Nanobody mutations against a CDC27 family protein from Campylobacter fetus

The site on this CDC27 family protein from Campylobacter fetus posed a problem of mixed chemistry. Its largely helical surface carried aromatic and aliphatic side chains close to acidic and basic ones, so a binder had to cover greasy patches while accommodating charges of both signs. The structures and binding effects described here are a model's plausible estimates, and none was measured.

Target sequence: MIIKYAILLAEEFYKQNDYENAIKWAFTINSIDENEVKGWVIFAKAKYKIGKKEDALTVLNALQEKNISASIEELIEQIKKETL

Starting nanobody sequence: EVQLVESGGGVVQPGGSLRLSCVASRIISRPPFIAWYRQTPGNQRDWLATIMFGGLTYYADSVKGRFTVSRDNAKNTVYLQMNSLRPEDTALYYCRDMYLDYWGQGTLVTVSS

Here is the predicted structure of the unmutated complex.
């Protein structure tokens, strides 16, 4: 129940370009469920948006090594090409 | 104020092992999200390994299979186990809090015969 609200908050802060709060709530997501991909994805995207490209790629590559995902692979390519 | 402190550096022969520690100056209520870097004179810091909450890890190709990152959440400590050390592993080693962007002061590792 609580994790649903953390996801919604993280997504909303990201949409509003409030990347600091998006990162904070993404950490909250993964503090509740360490395997929740949405938390790691929002964290990586927000880190990229604040100029931490390598931090973002480190997280996404770690996720991709655990589970191959077309959506994560596309996000990695967008960040590498700086088209996100 | 939270600070990161690395320890465990020293001088070892090629093929040797060392375990580095990264500890916060006080206990933090959130899981550690720590990366290890190393730096040689005149060069930028090179990323080596990251550990996220849940123990998810990722390694640079140059150290994969030789280095292992782990953590002890009760002690708020992250370890870097370095095996099969080579002269090119000689560097100043840093840990970094990936959420807060804090760096430790570094611990020196020298691999020399």
């Amino acid at each position: 129940m609580i994790i649903k609200y953390a996801i919604l908050l993280a997504e909303e802060f990201y949409k509003q370009n409030d990347y600091e709060n998006a990162i904070k709530w993404a950490f909250t997501i993964n503090s509740i469920d360490e395997n929740e991909v949405k938390g790691w994805v929002i964290f990586a995207k927000a880190k990229y948006k604040i100029g931490k490209k390598e931090d973002a790629l480190t997280v996404l590559n770690a996720l991709q090594e655990k589970n191959i995902s077309a959506s994560i692979e596309e996000l990695i390519e967008q960040i590498k090409k700086e088209t996100l | 104020e939270v600070q990161l402190v690395e320890s465990g550096g020293g001088v070892v022969q090629p093929g040797g092992s060392l375990r580095l520690s990264c500890v916060a100056s006080r206990i933090i209520s959130r899981p550690p999200f720590i990366a290890w870097y190393r730096q040689t004179p005149g060069n930028q810091r090179d990323w080596l390994a990251t550990i996220m909450f849940g123990g998810l890890t990722y390694y640079a190709d140059s150290v994969k299979g030789r280095f292992t990152v782990s953590r002890d959440n009760a002690k708020n400590t992250v370890y870097l186990q370095m095996n099969s050390l080579r002269p090119e592993d000689t560097a100043l080693y840093y840990c970094r809090d990936m959420y807060l962007d804090y760096w430790g002061q570094g611990t020196l590792v020298t691999v020399s015969s």

Numbering runs sequentially along each chain, without an antibody numbering scheme. At the start, the nanobody's CDR1, CDR2 and CDR3 loops all reached the target, as did a little of its framework. Each candidate was made from the current lead and compared with it. Mutations always refer to the nanobody, and target residues are identified as such.

1. Arg30Phe/Pro31Thr, in CDR1, was predicted to be tolerated, with binding about unchanged. Arg30 had only grazed target Phe27, and Pro31 had only grazed target Ser31. Neither replacement made a lasting contact, so little seemed to be lost or gained. The starting design remained the current lead.

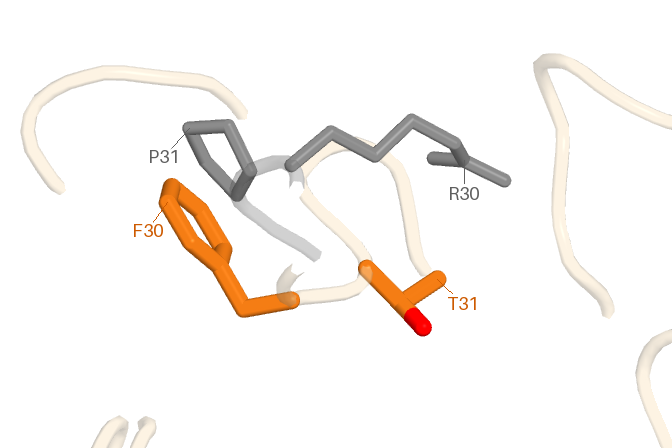
Arg30Phe/Pro31Thr, with the old binder laid onto the new pose and no target residue near enough to draw; in the close-ups, old side chains are gray, new ones orange and target residues blue. Each close-up shows one of several predicted models, with close polar atoms joined by dashes; the discussion ignores those that don't recur across predictions.

2. Phe53Leu, in CDR2, was predicted to leave binding about the same. Phe53 had rested against target Phe27, Asn30, Glu34 and Trp40. Leucine kept these partners except Glu34, which also lost its hydrogen bond to the backbone of nanobody Gly54. An aromatic ring thus appeared dispensable here, but the mutation was not kept.

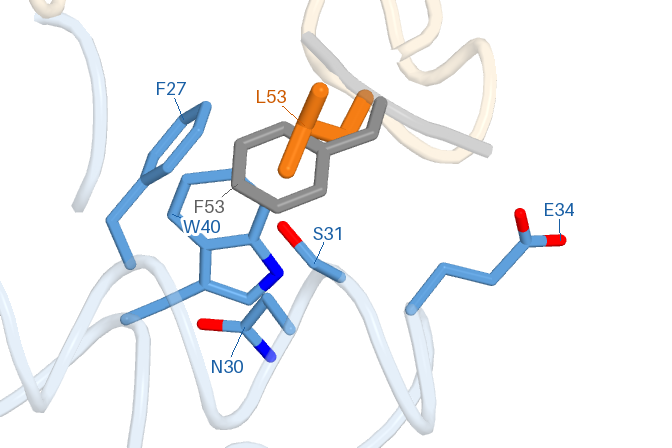
Phe53Leu with target Phe27, Asn30, Ser31, Glu34 and Trp40.

3. Phe53Trp/Met98His was predicted to impair binding. The larger ring added target Ser31 to the contacts of position 53, and in CDR3 the histidine added a hydrogen bond to target Asp55. However, nanobody Arg96 lost its salt bridge to that aspartate, and framework Trp47 left target Thr58. These losses may have outweighed the gains, and the pair was dropped.

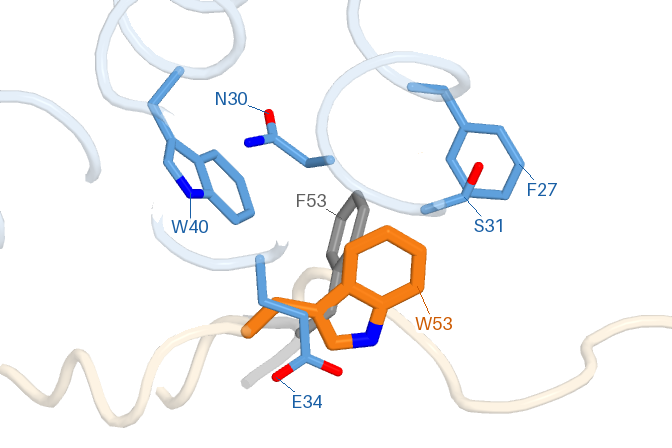
Phe53Trp with target Phe27, Asn30, Ser31, Glu34 and Trp40.

4. Phe33Tyr/Gly54Lys was predicted to be damaging and was set aside. Phe33, in CDR1, had lain against target Trp40 and Phe43, while Gly54 had offered its backbone to target Glu34. The candidate could not be placed reliably on the target. A hydroxyl in a greasy patch or a long side chain in place of glycine could each have been responsible.

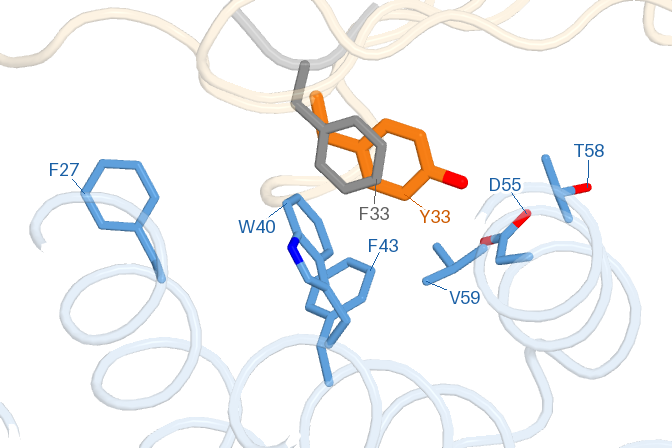
Phe33Tyr with target Phe27, Trp40, Phe43, Asp55, Thr58 and Val59.

5. For Met52Tyr/Gly54Leu, the prediction was severely impaired binding. Met52 had fitted its flexible side chain against target Trp40 and Val59, and both mutations added bulk to this stretch of CDR2. Crowding was one possible cause, but the modelled complex was too uncertain to show it. The current lead stood.

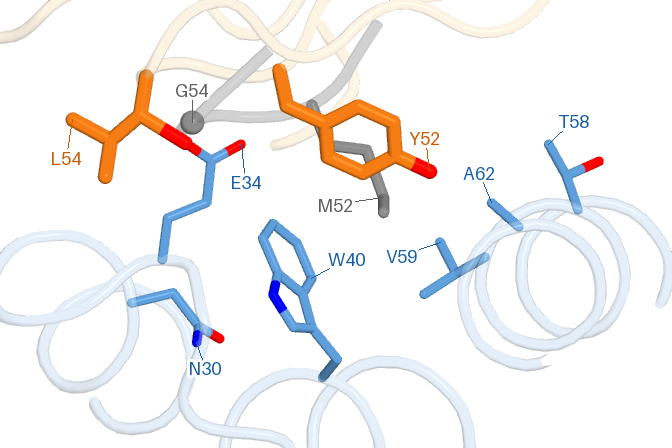
Met52Tyr/Gly54Leu with target Asn30, Glu34, Trp40, Thr58, Val59 and Ala62.

6. Phe33Trp/Gly54Thr was predicted to be highly damaging and was discarded. No trustworthy binding arrangement emerged. Tryptophan may have been too large for the space beside target Trp40 and Phe43, or the β-branched threonine may have resisted a backbone shape that glycine adopted easily.

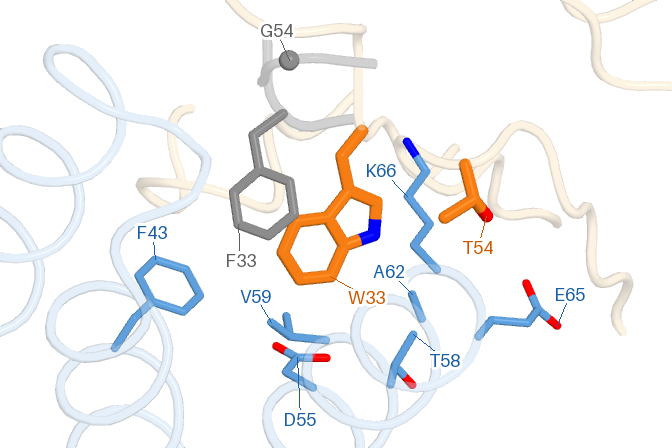
Phe33Trp/Gly54Thr with target Phe43, Asp55, Thr58, Val59, Ala62, Glu65 and Lys66.

7. Binding was predicted to be impaired by Phe53Ser/Met98His. The small serine retained only target Trp40, and the Gly54 hydrogen bond to target Glu34 disappeared. His98, like methionine, lay against target Asp55 and hydrogen-bonded through its backbone to target Lys47. Lost packing was a plausible cause, although the histidine, shared with candidate 3, could have contributed. Neither mutation was kept.

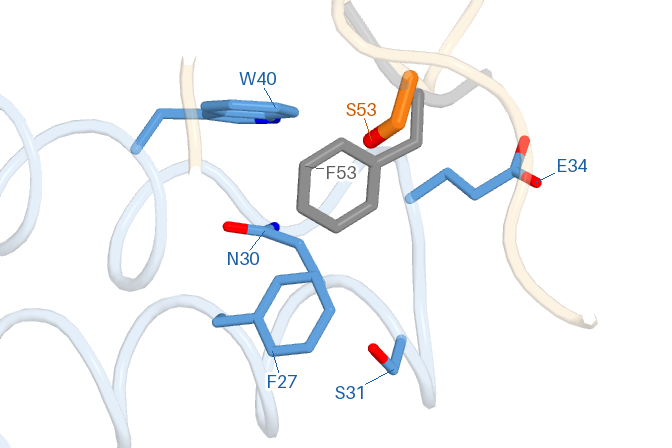
Phe53Ser with target Phe27, Asn30, Ser31, Glu34 and Trp40.

8. Gly54Arg/Leu56Gln was predicted to impair binding greatly, and the current lead stayed. In CDR2, Leu56 had covered target Ala62, Leu63 and Lys66, a surface that probably suited a hydrocarbon better than an amide. The new contacts could not be determined. This had happened with every Gly54 replacement, though each had come with a second mutation.

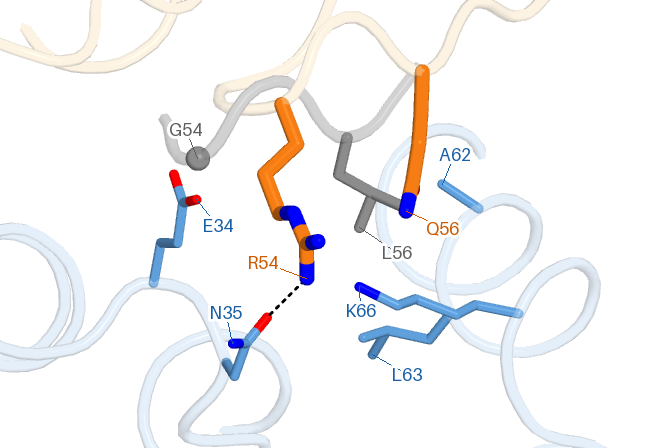
Gly54Arg/Leu56Gln with target Glu34, Asn35, Ala62, Leu63 and Lys66.

9. Phe33Gln/Phe53Ile was predicted to be damaging. Where Phe33 had pressed against target Trp40 and Phe43, glutamine merely brushed them and target Val59. Ile53 touched target Asn30, Ser31 and Trp40 but gave up Phe27 and Glu34. Thinner hydrophobic cover of the target's aromatic rings was a likely cost, and the pair was dropped.

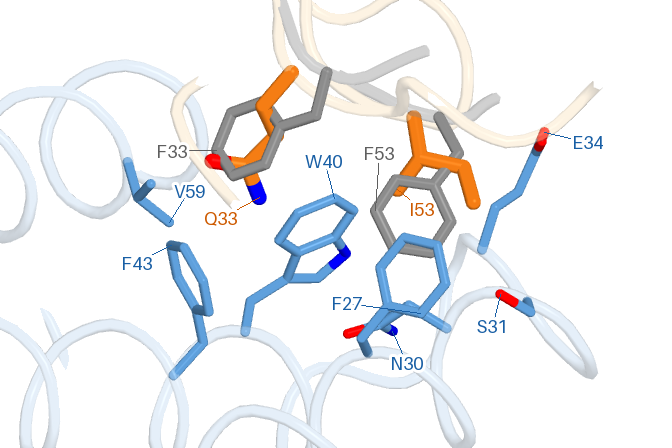
Phe33Gln/Phe53Ile with target Phe27, Asn30, Ser31, Glu34, Trp40, Phe43 and Val59.

10. Phe33Ile/Thr57Met was predicted to improve binding and became the current lead. Ile33 kept target Trp40 but released Phe43, while Met57 in CDR2, like the threonine, only skimmed target Ala62 and Glu65. The Gly54 hydrogen bond was lost, but nanobody Arg30 gained a salt bridge to target Glu34 and nanobody Pro32 met target Phe27. A compact hydrophobic residue may have let CDR1 settle closer, although neither mutation was tried alone.

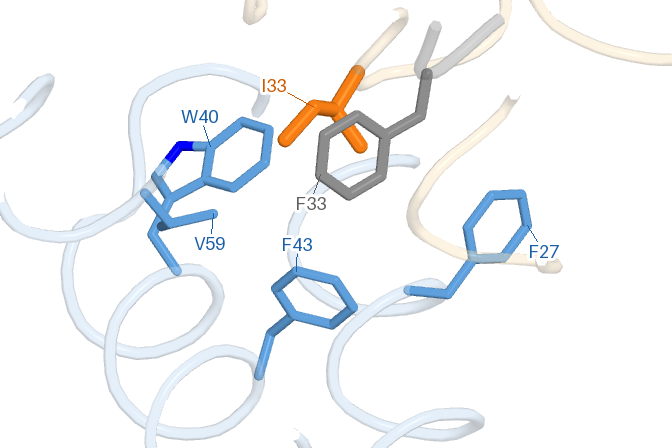
Phe33Ile with target Phe27, Trp40, Phe43 and Val59.

11. Phe53Lys/Tyr99Asn was predicted to be severely damaging and was not kept. In the current lead, Phe53 touched target Glu34 and Trp40. Tyr99, in CDR3, lay against target Ala26, Phe27 and Phe43 and hydrogen-bonded to the Ala26 backbone. The candidate had no dependable placement. Asparagine seemed too short and polar to replace that ring, but the lysine's share was unknown.

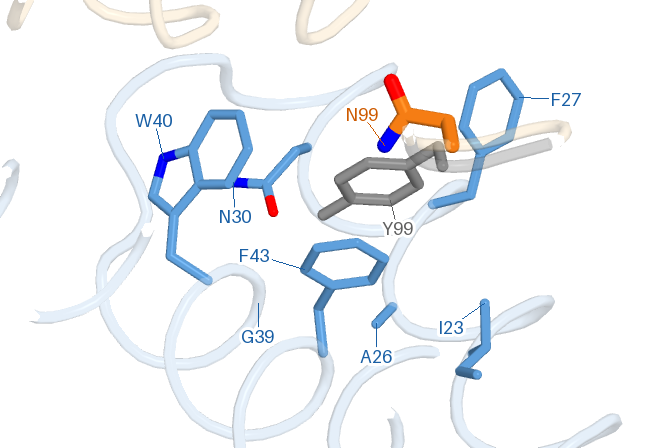
Tyr99Asn, laid onto the earlier design's pose, with target Ile23, Ala26, Phe27, Asn30, Trp40 and Phe43.

12. Arg30Lys/Pro32Leu was predicted to be advantageous. Lys30 preserved the salt bridge to target Glu34 and added a hydrogen bond to the backbone of target Ser31. Leu32 extended the proline's contact with target Phe27 to Asn30 and Ser31, while nanobody Met52 left target Val59. Both new residues apparently fitted CDR1 more fully against this helix, and they were carried forward together in the current lead.

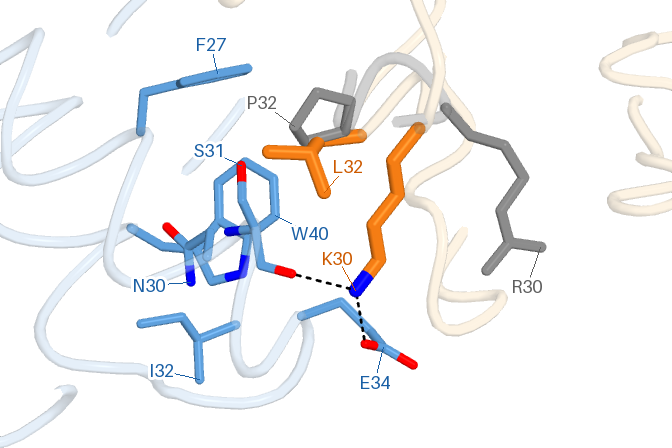
Arg30Lys/Pro32Leu with target Phe27, Asn30, Ser31, Ile32, Glu34 and Trp40.

13. Tyr99Lys alone was predicted to impair binding drastically. Tyr99 by now nestled among target Ile23, Ala26, Phe27, Asn30, Trp40 and Phe43, with hydrogen bonds to Asn30 and the backbones of Ala26 and Phe27. Lysine kept only the Phe27 contact, and nanobody Leu32 lost its packing too. A slender, charged chain presumably could not fill this largely hydrophobic pocket, so tyrosine stayed.

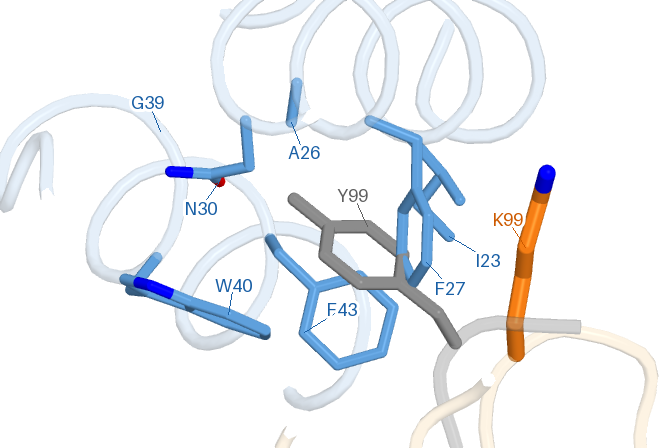
Tyr99Lys with target Ile23, Ala26, Phe27, Asn30, Trp40 and Phe43.

14. Leu32Pro/Arg96Asn was predicted to be very damaging and was rejected. It removed both the leucine that covered target Phe27, Asn30 and Ser31 and the CDR3 charge that paired with target Asp55. No reliable complex was obtained. Earlier leads had accommodated Pro32, which cast suspicion on the loss of Arg96, even though that arginine sat near the like charges of target Lys47 and Lys52.

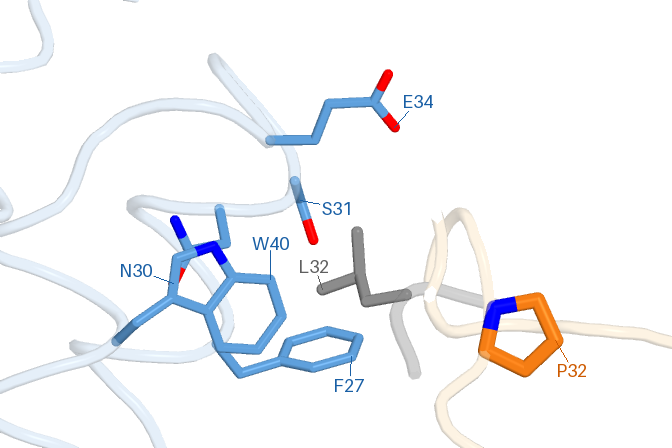
Leu32Pro with target Phe27, Asn30, Ser31, Glu34 and Trp40.

15. With Met98Glu, binding was predicted to be greatly impaired. Met98 had lain against target Asp55 and Thr58. Glutamate made a backbone hydrogen bond to target Lys47 but brought its negative charge close to Asp55, and nanobody Trp47 and Thr50 both left target Thr58. Repulsion and lost packing probably acted together. Methionine was retained.

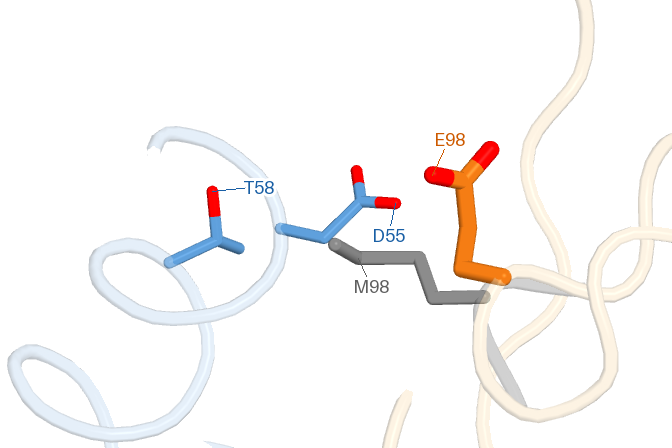
Met98Glu with target Asp55 and Thr58.

16. Tyr58Ser/Met98Asp was predicted to be highly damaging, leaving the current lead in place. In CDR2, Tyr58 had spread across target Asn61, Ala62 and Glu65, whereas serine made no stable contact. Asp98, like glutamate, traded the methionine's packing for a backbone bond to target Lys47 and a like charge near target Asp55. Either change could have accounted for the loss.

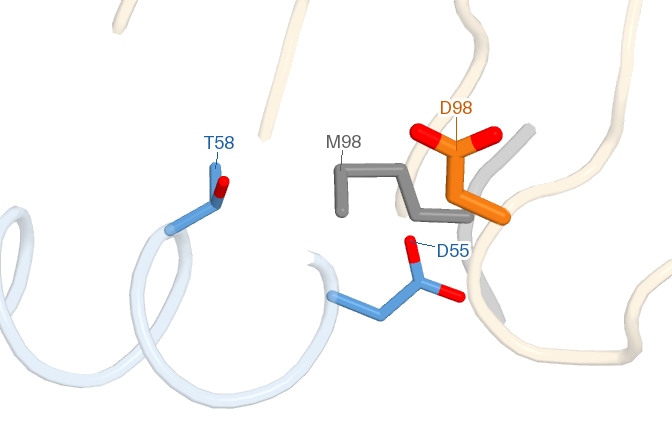
Met98Asp with target Asp55 and Thr58.

17. Met98Lys/Tyr99Met was predicted to impair binding severely. Lys98 formed a salt bridge to target Asp55, but it left target Thr58, as did nanobody Trp47 and Thr50. Met99 reached target Phe27, Trp40 and Phe43 and made a backbone bond to target Lys47, yet lacked the tyrosine's hydrogen bonds within the pocket. The new charge pair apparently could not offset these losses, and both mutations were dropped.

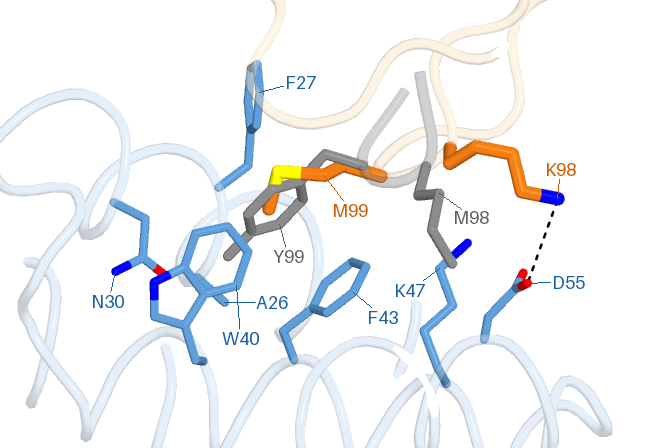
Met98Lys/Tyr99Met with target Ala26, Phe27, Asn30, Trp40, Phe43, Lys47 and Asp55.

18. Phe53Arg was predicted to improve binding and gave a new current lead. By this stage Phe53 rested only on target Glu34, an acidic partner poorly matched to a phenyl ring. Arginine kept that packing and added a salt bridge, while nanobody Leu56 gained contact with target Ala62. Charge pairing probably explained the gain. The lysine in candidate 11 had been no clean test of this idea, because Tyr99 was replaced alongside it.

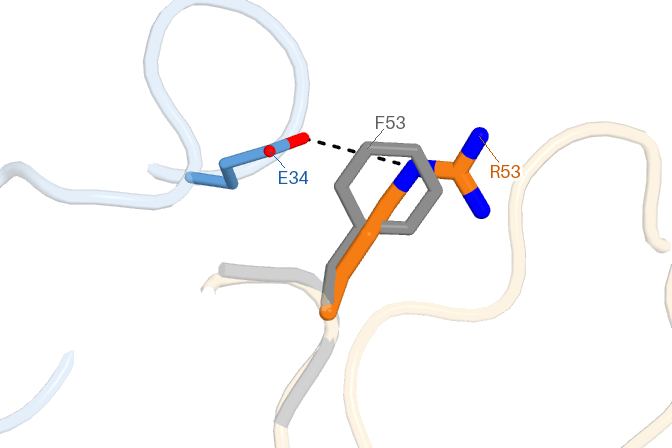
Phe53Arg with target Glu34.

19. Tyr99Leu was predicted to be severely damaging and was not adopted. Leucine touched only target Phe27, giving up the rest of the pocket and the hydrogen bonds to target Ala26 and Asn30. Nanobody Lys30 and Leu32 also lost their hold on target Ser31. Hydrophobicity alone seemed insufficient here, which suggested a need for the tyrosine's broad ring, its hydroxyl, or both.

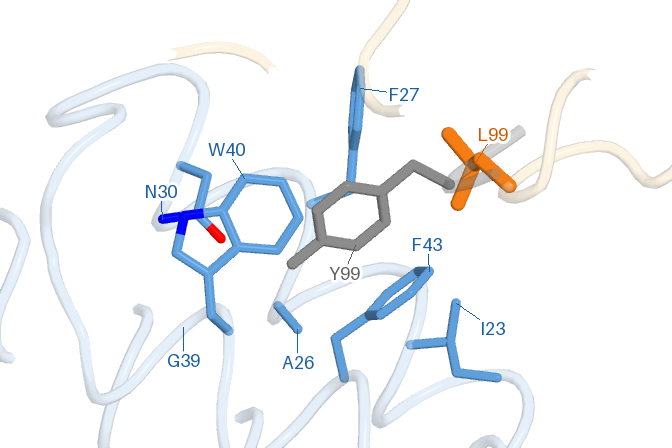
Tyr99Leu with target Ile23, Ala26, Phe27, Asn30, Trp40 and Phe43.

The best design overall was candidate 18, which carried Arg30Lys/Pro32Leu/Phe33Ile/Phe53Arg/Thr57Met. It was predicted to bind far better than the starting nanobody, and its interface was modelled with confidence.

Final nanobody sequence: EVQLVESGGGVVQPGGSLRLSCVASRIISKPLIIAWYRQTPGNQRDWLATIMRGGLMYYADSVKGRFTVSRDNAKNTVYLQMNSLRPEDTALYYCRDMYLDYWGQGTLVTVSS

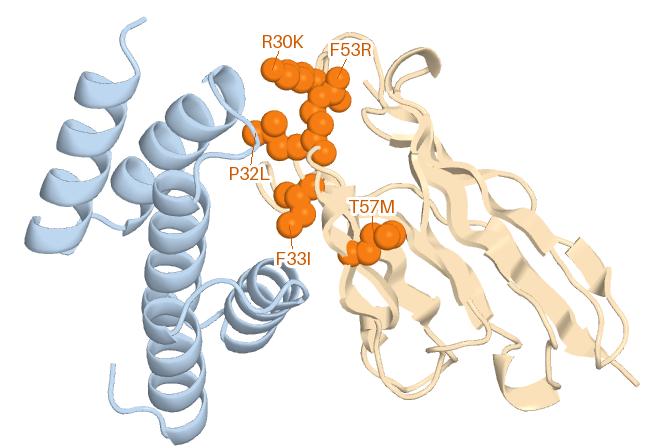
The whole final complex, with the target pale blue, the binder pale orange and side chains that differ from the start shown as orange spheres.

Above all, the predictions favor tyrosine at nanobody position 99, filling the pocket around target Phe27, Trp40 and Phe43 and hydrogen-bonding to target Asn30 and the Ala26 backbone. They also favor aliphatic side chains beside it, with Leu32 across target Phe27, Asn30, Ser31 and Trp40, and Ile33 on Trp40. At the edges, they favor positive charges facing the target's acids: Arg53 at Glu34 and, on less direct evidence, Arg96 at Asp55. Nanobody Lys30 contributed a hydrogen bond to the backbone of target Ser31.

The favored design kept an uncharged Met98 against target Asp55, while nanobody Trp47, Met52, Leu56 and Tyr58 covered the target helix from Thr58 onward with hydrophobic and aromatic side chains. The predictions argue most clearly against replacing Tyr99 or placing an acid at position 98. They also discourage replacing Gly54, enlarging Met52, shrinking Tyr58, making Leu56 polar, or using polar or larger residues at position 33, although those changes were only tried in pairs.